# Reshaping a minibinder for a lipocalin-like protein

The target is a lipocalin-like domain-containing protein from Bacteroidota.

Target sequence: MNKYYIILLALALPLVFSSCSKDKEDLLQGTWERVNVENINDPYSYEWVFNEGELTMYRRLKSDPSVFNVTDRGFYLLENTPLKTTLQLVETSNEVWNEKWDVVKLDDGQLIIKLDIVGGIIMREFVKKI

Starting binder sequence: DEEERRELIRALRELVEAAREDEDDPELREEYDWLLRRLRFIGEEAPEEDFGRIFAQAIRKFERLQ

Predicted starting complex, target first:
Amino acid sequence: MNKYYIILLALALPLVFSSCSKDKEDLLQGTWERVNVENINDPYSYEWVFNEGELTMYRRLKSDPSVFNVTDRGFYLLENTPLKTTLQLVETSNEVWNEKWDVVKLDDGQLIIKLDIVGGIIMREFVKKI
Amino acid sequence: DEEERRELIRALRELVEAAREDEDDPELREEYDWLLRRLRFIGEEAPEEDFGRIFAQAIRKFERLQ
């Protein structure tokens, strides 16, 4: 291992502390299934995995869950202000997602995000996968 | 304090770039490229109060790739 990595780690240790958004960040971690009511005959389920700032999107075959693949990647920032909680997504391949979404609900089983647009509201629902 | 954050980002970016240049596995090279894009986002967009947590996540990612 290069000794620069050891030095960088030592310099970074004082920065490893957070308190305000930790509980919501912990709730977000893991695998979420995107609710898809538009096509019940879709042979695939669609999953989003949030892990330490990285978002990975998967497609999984319903008839054989061992068959799956990554369909997209991105980064996220969960921000909790006095006014609201937001989930910012960036660097996905689909520009519709690359926005600062309002978090309507986030608990141990449900994630609901919305985006105010001209002419309406886009709302997306996810359920925690067990 | 902003200058210090920029220096930390620059230092990690240089380490990642060096690791990427020495890496022959195309999948690992792609992971290093992804981490470099993440560092750009952190430097440009991360709120000051979240920097320590977000930067630590990037450090941990780099460690896992080693």
């Amino acid at each position: 291992m290069n000794k620069y990595y050891i030095i960088l780690l030592a310099l970074a240790l004082p920065l490893v502390f957070s308190s305000c958004s930790k509980d919501k960040e912990d709730l977000l971690q893991g695998t979420w299934e995107r609710v898809n009511v538009e096509n019940i005959n879709d042979p695939y389920s669609y999953e989003w995995v949030f892990n330490e700032g990285e978002l990975t999107m998967y497609r999984r075959l319903k008839s054989d869950p061992s068959v799956f693949n990554v369909t997209d990647r991105g980064f996220y920032l969960l921000e909790n202000t006095p006014l609201k909680t937001t989930l910012q997504l960036v660097e996905t391949s689909n520009e519709v997602w690359n926005e600062k979404w309002d978090v309507v609900k986030l608990d141990d089983g449900q994630l609901i995000i919305k985006l105010d647009i001209v002419g309406g509201i886009i709302m997306r629902e996810f359920v925690k996968k067990i | 304090d902003e200058e210090e954050r920029r220096e930390l980002i620059r230092a990690l970016r240089e380490l990642v770039e060096a690791a990427r240049e020495d890496e022959d596995d195309p999948e690992l090279r792609e992971e290093y490229d992804w981490l470099l894009r993440r560092l750009r986002f952190i430097g440009e967009e991360a709120p000051e109060e979240d920097f320590g947590r977000i930067f630590a996540q990037a450090i941990r990612k780099f460690e896992r790739l080693q």

All structures and outcomes here are computed rather than measured, so real binding may differ.

## Helix 3 and its ends

Problem: Do proline in place of Glu49 and glutamate in place of Asp50 disrupt the binder's association with the target?

Solution: No, predicted association improves. Both original residues sit near the target's Glu79, acid against acid. Pro49 removes one negative charge, while the longer Glu50 hydrogen-bonds to the target's Ser21. Either could explain the gain. This variant becomes the template, the design that further replacements build on.

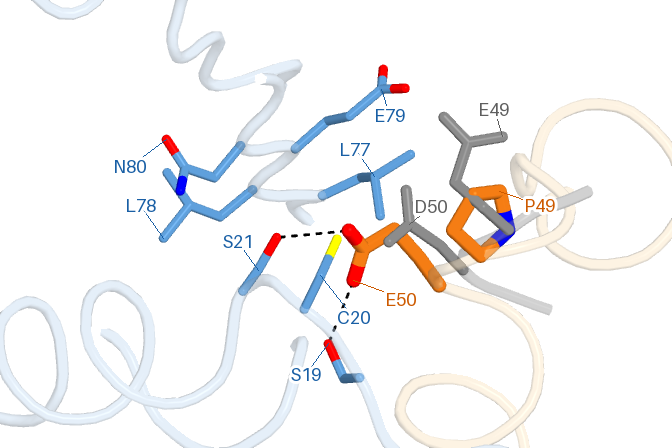
Proline in place of Glu49 and glutamate in place of Asp50 near target Ser21 and Glu79, with old side chains gray, new ones orange and target residues blue. Throughout, dashed lines are the polar contacts of just the one model drawn; the text counts only contacts that most of the models share.

Problem: Can you tell me how binding shifts, if at all, with methionine in place of Glu63?

Solution: Predicted binding hardly shifts. Glu63 has no steady partner, and although methionine rests against the target's Tyr5, that contact seems to add little. The template stays.

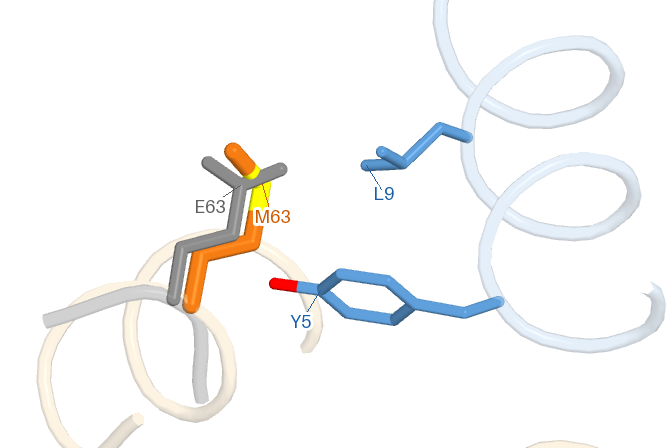
Methionine in place of Glu63, near target Tyr5 and Leu9.

## Helix 2 and the following loop

Problem: Should I prioritize a variant with asparagine in place of both Arg37 and Arg38, plus leucine in place of Glu45?

Solution: No, expected binding falls sharply, so the template stays. The variant cannot be placed reliably on the target. Arg37 and Glu45 only graze the surface, but Arg38 hydrogen-bonds to the backbone of target Glu52, pairs with Glu54 and lies against Gly53 and Phe75. Asparagine may be too short for that role, though no replacement is tested alone.

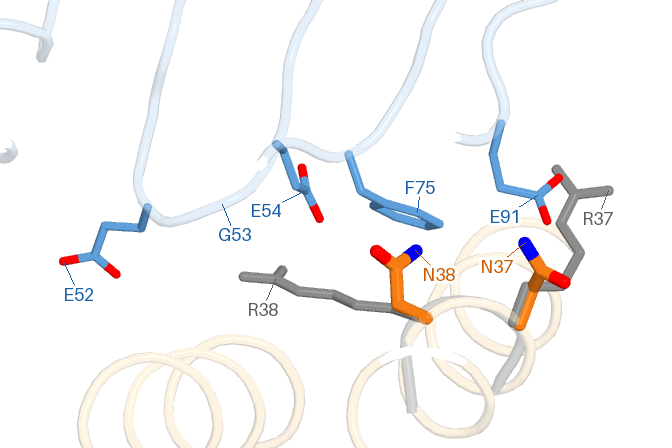
Asparagine in place of Arg37 and Arg38, overlaid on the template's pose near target Glu52, Glu54, Phe75 and Glu91.

Problem: If the binder carried arginine in place of Trp34 and tyrosine in place of Glu45, would binding get stronger?

Solution: No, it is predicted to weaken greatly. Trp34 covers the target's Arg73, Gly74 and Phe75. Arginine still meets Arg73 and Phe75 but puts like charges together, and Tyr45 only brushes target Leu77. New contacts from the binder's Arg37 and Arg40 to target Glu91 evidently do not compensate. Either replacement could be responsible, and the variant is dropped.

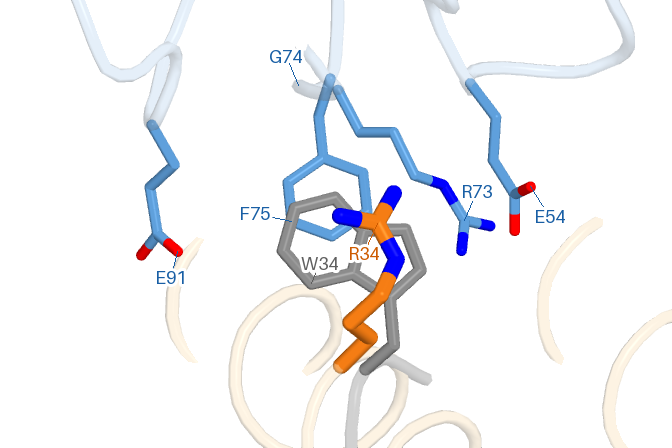
Arginine in place of Trp34, near target Arg73, Gly74 and Phe75.

Problem: Does the variant with tyrosine in place of Pro47 and methionine in place of Glu50 enhance binding?

Solution: No, it greatly reduces predicted binding, and no dependable bound arrangement emerges. In the template, which stays, the loop's Pro47 nestles against target Leu77 and Glu79, and Glu50 hydrogen-bonds to target Ser21. Losing the loop's stiffness, that polar bond or both may be the cause.

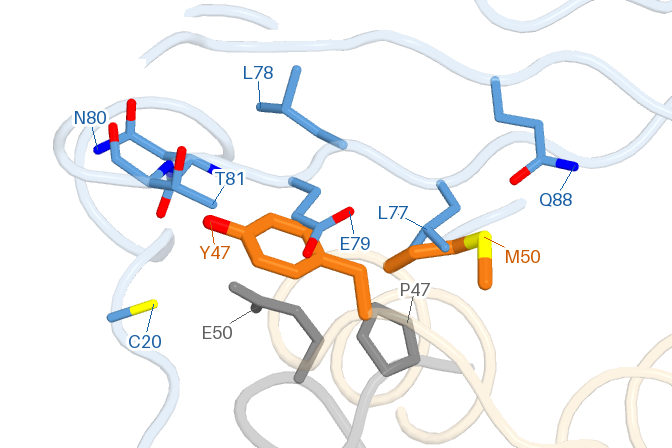
Tyrosine in place of Pro47 and methionine in place of Glu50, overlaid on the template's pose near target Leu77 and Glu79.

## Across the three helices

Problem: How would binding shift if the binder took on isoleucine in place of Ala11?

Solution: It is predicted to stay about the same. Neither side chain at this helix 1 position holds a steady contact with the target, so the template keeps alanine.

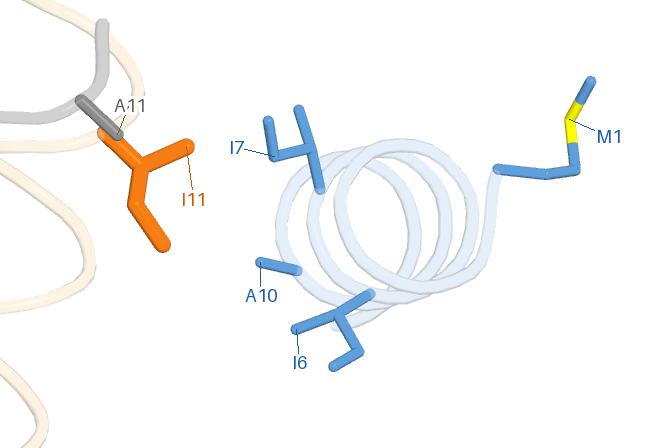
Isoleucine in place of Ala11, with target Ile6, Ile7 and Ala10.

Problem: Does phenylalanine in place of Arg37 disrupt association?

Solution: Yes, modelled association weakens. Arg37 lightly touches the target's Phe75 and Glu91, whereas phenylalanine presses against Glu91. A nonpolar ring probably suits that acid less well than a positive charge does, and Arg37 stays.

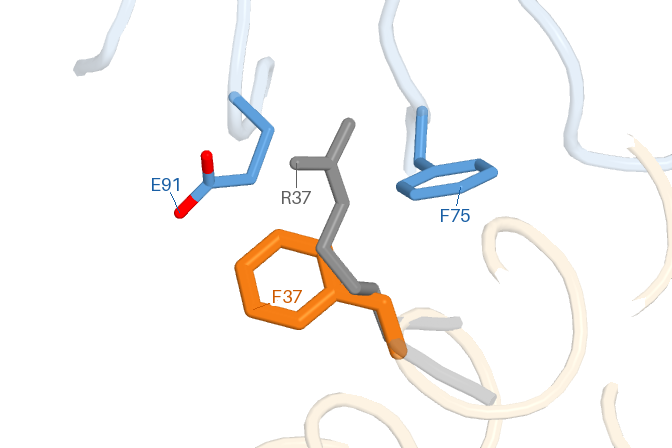
Phenylalanine in place of Arg37, near target Phe75 and Glu91.

Problem: How does binding shift, if at all, with leucine in place of Ile59 and proline in place of Arg60?

Solution: Predicted binding shifts far downward, and the binder's placement becomes uncertain. The template, which stays, sets Ile59 against target Ala10 and pairs Arg60 with target Glu52. Proline cannot form that salt bridge and may distort helix 3, making it the likelier culprit.

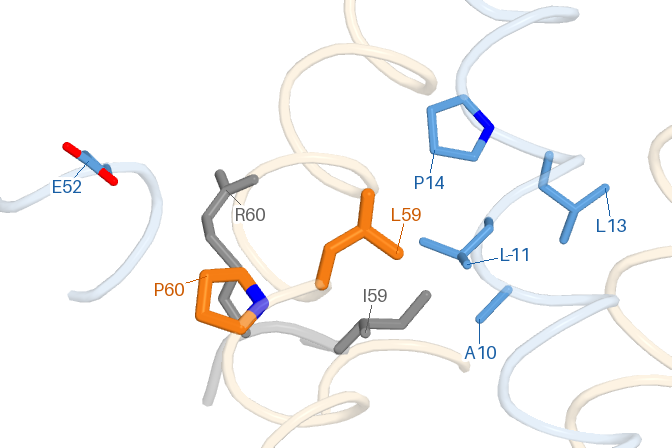
Leucine in place of Ile59 and proline in place of Arg60, overlaid on the template's pose near target Ala10 and Glu52.

Problem: Should I prioritize a variant with glutamate in place of Asp22, arginine in place of Trp34 and proline in place of Gly52?

Solution: Yes, expected binding rises, and all three enter the template. Binder position 22 has no steady contact either way. Arg34 again lies against target Arg73 and Phe75, despite the like charge. Gly52 only skims target Phe17, whereas Pro52 settles against target Leu15 and sits early in helix 3, where proline is more easily tolerated. The credit cannot be divided, but Arg34 can evidently belong to an improved design.

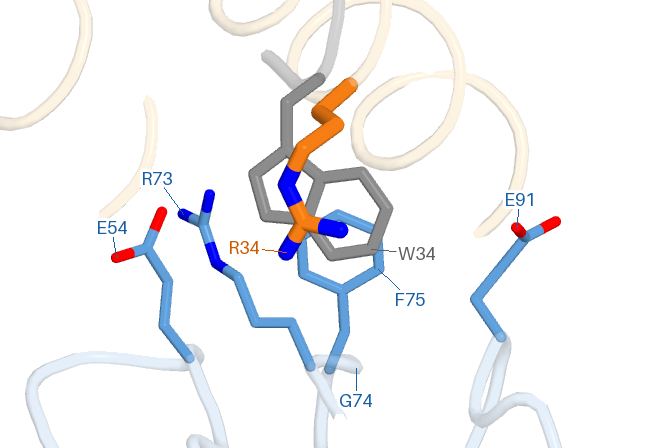
Arginine in place of Trp34, near target Glu54, Arg73 and Phe75.

## Around the target's Glu52, Arg73 and Phe75

Problem: If the binder carried tyrosine in place of Arg38 and arginine in place of Gln57, would binding get stronger?

Solution: No, computed binding stays about the same, as does the template. Tyr38 keeps contact with target Gly53 and Phe75 but gives up the Glu52 backbone bond and the Glu54 salt bridge. Arg57 turns a hydrogen bond with target Glu25 into a salt bridge. Elsewhere, the binder's Arg34 gains a bridge to target Glu54 while its Arg60 loses one to target Glu52, so gains and losses may cancel.

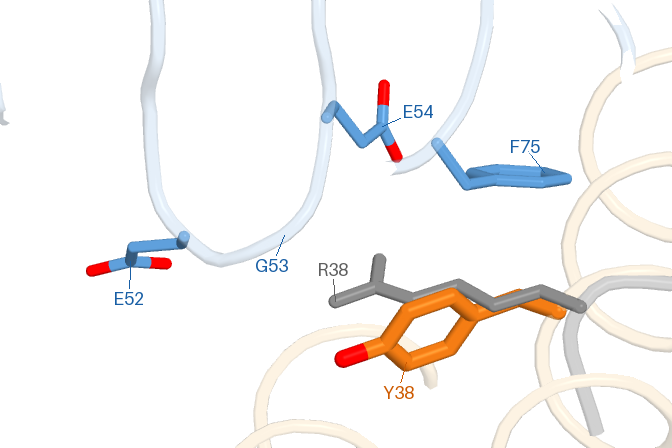
Tyrosine in place of Arg38, near target Gly53 and Phe75.

Problem: Does isoleucine in place of Arg34 enhance binding?

Solution: No, it reduces predicted binding, so Arg34 stays. Isoleucine still meets target Phe75 and removes the like charge beside Arg73, but also loses contact with that residue. Reach seems to matter more here than avoiding repulsion.

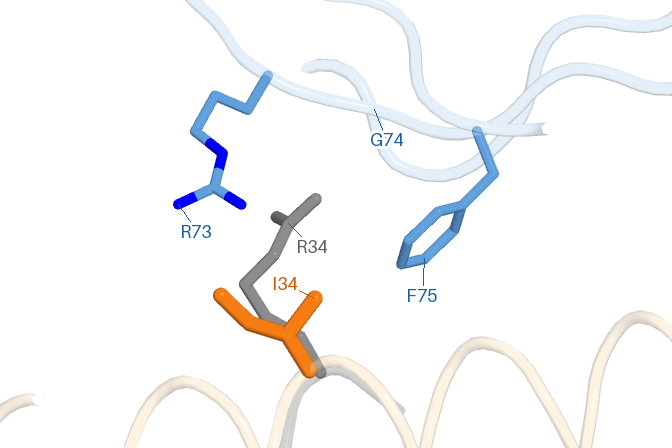
Isoleucine in place of Arg34, near target Arg73 and Phe75.

Problem: How would binding shift if the binder took on aspartate in place of Glu31?

Solution: It is expected to weaken. Glu31 forms a salt bridge with target Arg73, though it also sits near target Glu54. Aspartate, one carbon shorter, scarcely reaches Arg73, suggesting that the charge needs enough length to be useful. Glu31 stays.

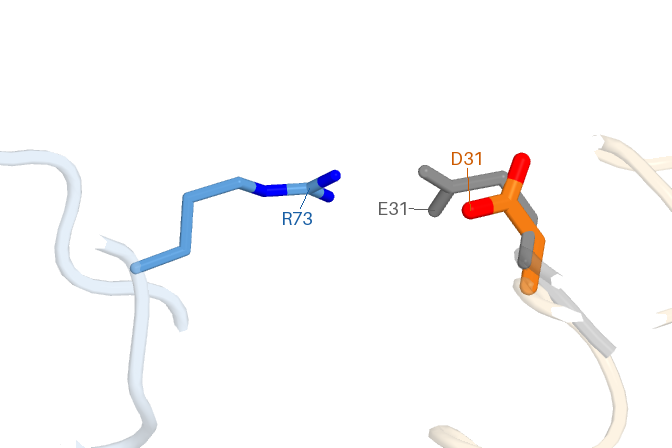
Aspartate in place of Glu31, near target Arg73.

Problem: Do lysine in place of Leu8 and tyrosine in place of Glu45 disrupt association?

Solution: Yes, predicted association suffers, and the template stays. Lys8 loses leucine's hydrophobic contact with target Leu11. Tyr45 leans on target Gln88, which glutamate only grazes. Both variants so far with Tyr45 fare poorly, which casts suspicion on it without isolating it.

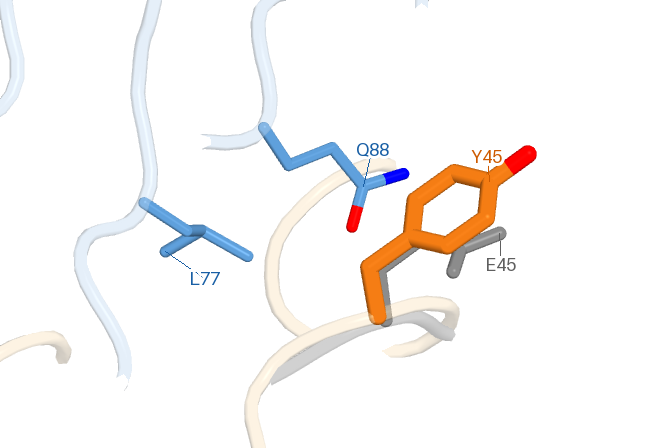
Tyrosine in place of Glu45, near target Leu77 and Gln88.

Problem: Can you tell me how binding shifts with tyrosine in place of Arg34 and glutamate in place of Arg38?

Solution: Computed binding drops steeply, with no trustworthy placement for the binder. Glu38 would bring a negative charge to target Glu52 and Glu54, both partners of Arg38, so repulsion is plausible. Tyr34 may also fit less well against target Arg73 and Phe75. The variant is dropped.

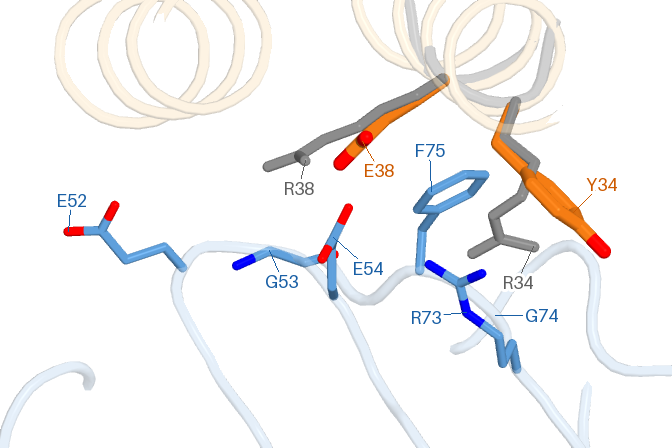
Tyrosine in place of Arg34 and glutamate in place of Arg38, overlaid on the template's pose near target Glu52, Glu54, Arg73 and Phe75.

Problem: Should I prioritize lysine in place of Leu8 together with phenylalanine in place of Gln57?

Solution: Yes, predicted binding rises, and both join the template. Phe57 trades glutamine's hydrogen bond to target Glu25 for a broad ring lying against Glu25 and Glu52, and the binder's Pro47 gains contact with target Leu77. Lys8 again loses touch with target Leu11, so Phe57 is the likelier contributor, though it is not tested alone.

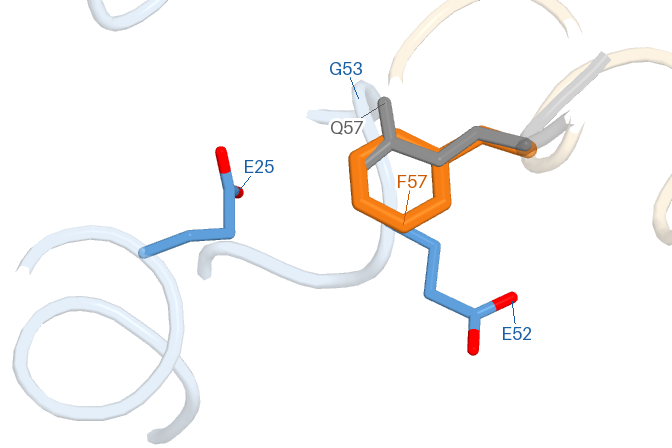
Phenylalanine in place of Gln57, near target Glu25, Glu52 and Gly53.

Problem: If the binder carried alanine in place of Arg34, would binding get stronger?

Solution: No, it is predicted to weaken greatly. Alanine loses target Arg73 and hardly reaches Phe75. The binder shifts position, and its Glu31 no longer pairs with Arg73. A long side chain at position 34 appears to help seat helix 2, and Arg34 stays.

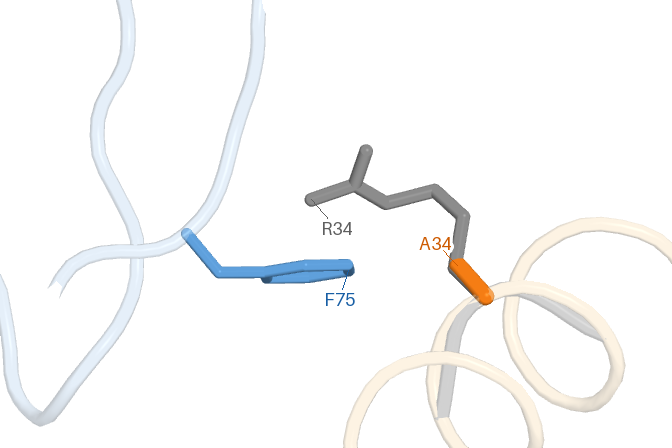
Alanine in place of Arg34 near target Phe75, with the old binder overlaid on the new pose.

Problem: Does glutamine in place of Arg38 enhance binding?

Solution: Yes, it enhances predicted binding and enters the template. Glutamine keeps the hydrogen bond to the target's Glu52 backbone and the contact with Phe75, while letting go of Gly53 and Glu54. The binder's Arg34 now pairs with Glu54, and its Arg37 and Phe41 close in on Phe75. The smaller, neutral side chain may let these neighbors settle better.

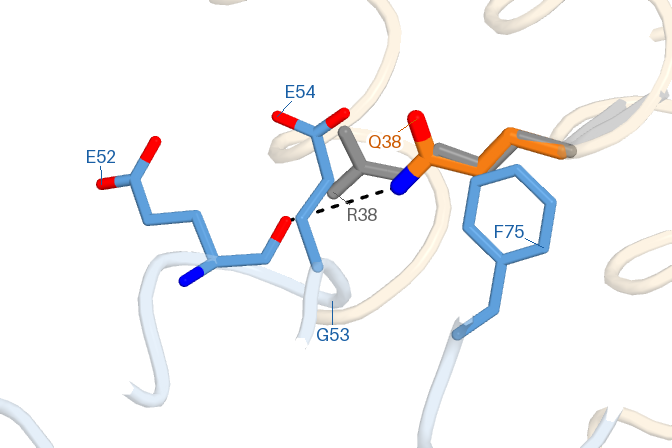
Glutamine in place of Arg38 near target Glu52, Glu54 and Phe75, with the old binder overlaid on the new pose.

## The whole interface

This last template is the best design overall, with a confidently modelled interface and far better predicted binding than the start.

Final binder sequence: DEEERREKIRALRELVEAAREEEDDPELREEYDRLLRQLRFIGEEAPEPEFPRIFAFAIRKFERLQ

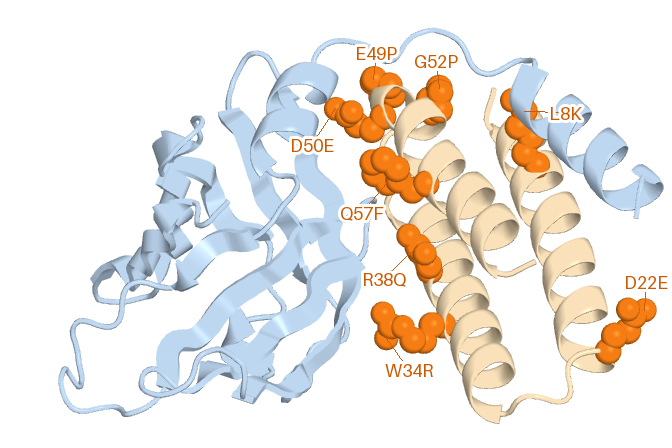
The final complex, with the target pale blue, the binder pale orange and side chains that differ from the start as orange spheres.

The predictions favor a binder whose helix 2 covers the target strand from Arg73 to Leu77. On the binder, that means glutamate at 31 to reach target Arg73, a long side chain such as arginine at 34, and arginine at 37 beside target Glu91. Glutamine at 38 supplies a hydrogen bond to the target's backbone, while Phe41 covers target Phe75, Tyr76, Leu77 and Val90.

In the loop and helix 3, the favored design sets Pro47 against target Leu77 and Glu79, bonds Glu50 to target Ser21, and lays Phe57 across target Glu25, Glu52 and Gly53. The binder's Arg53, Arg60, Lys61 and Arg64 pair with the target's acidic Glu25, Glu52 and Glu54, although none is tested alone.

The predictions argue against shortening binder position 31, putting isoleucine or alanine at 34, or putting phenylalanine at 37. With less certainty, because they appear only in combinations, they also disfavor asparagine or glutamate at 38, tyrosine at 45, proline at 60, and replacing Pro47 and Glu50 together.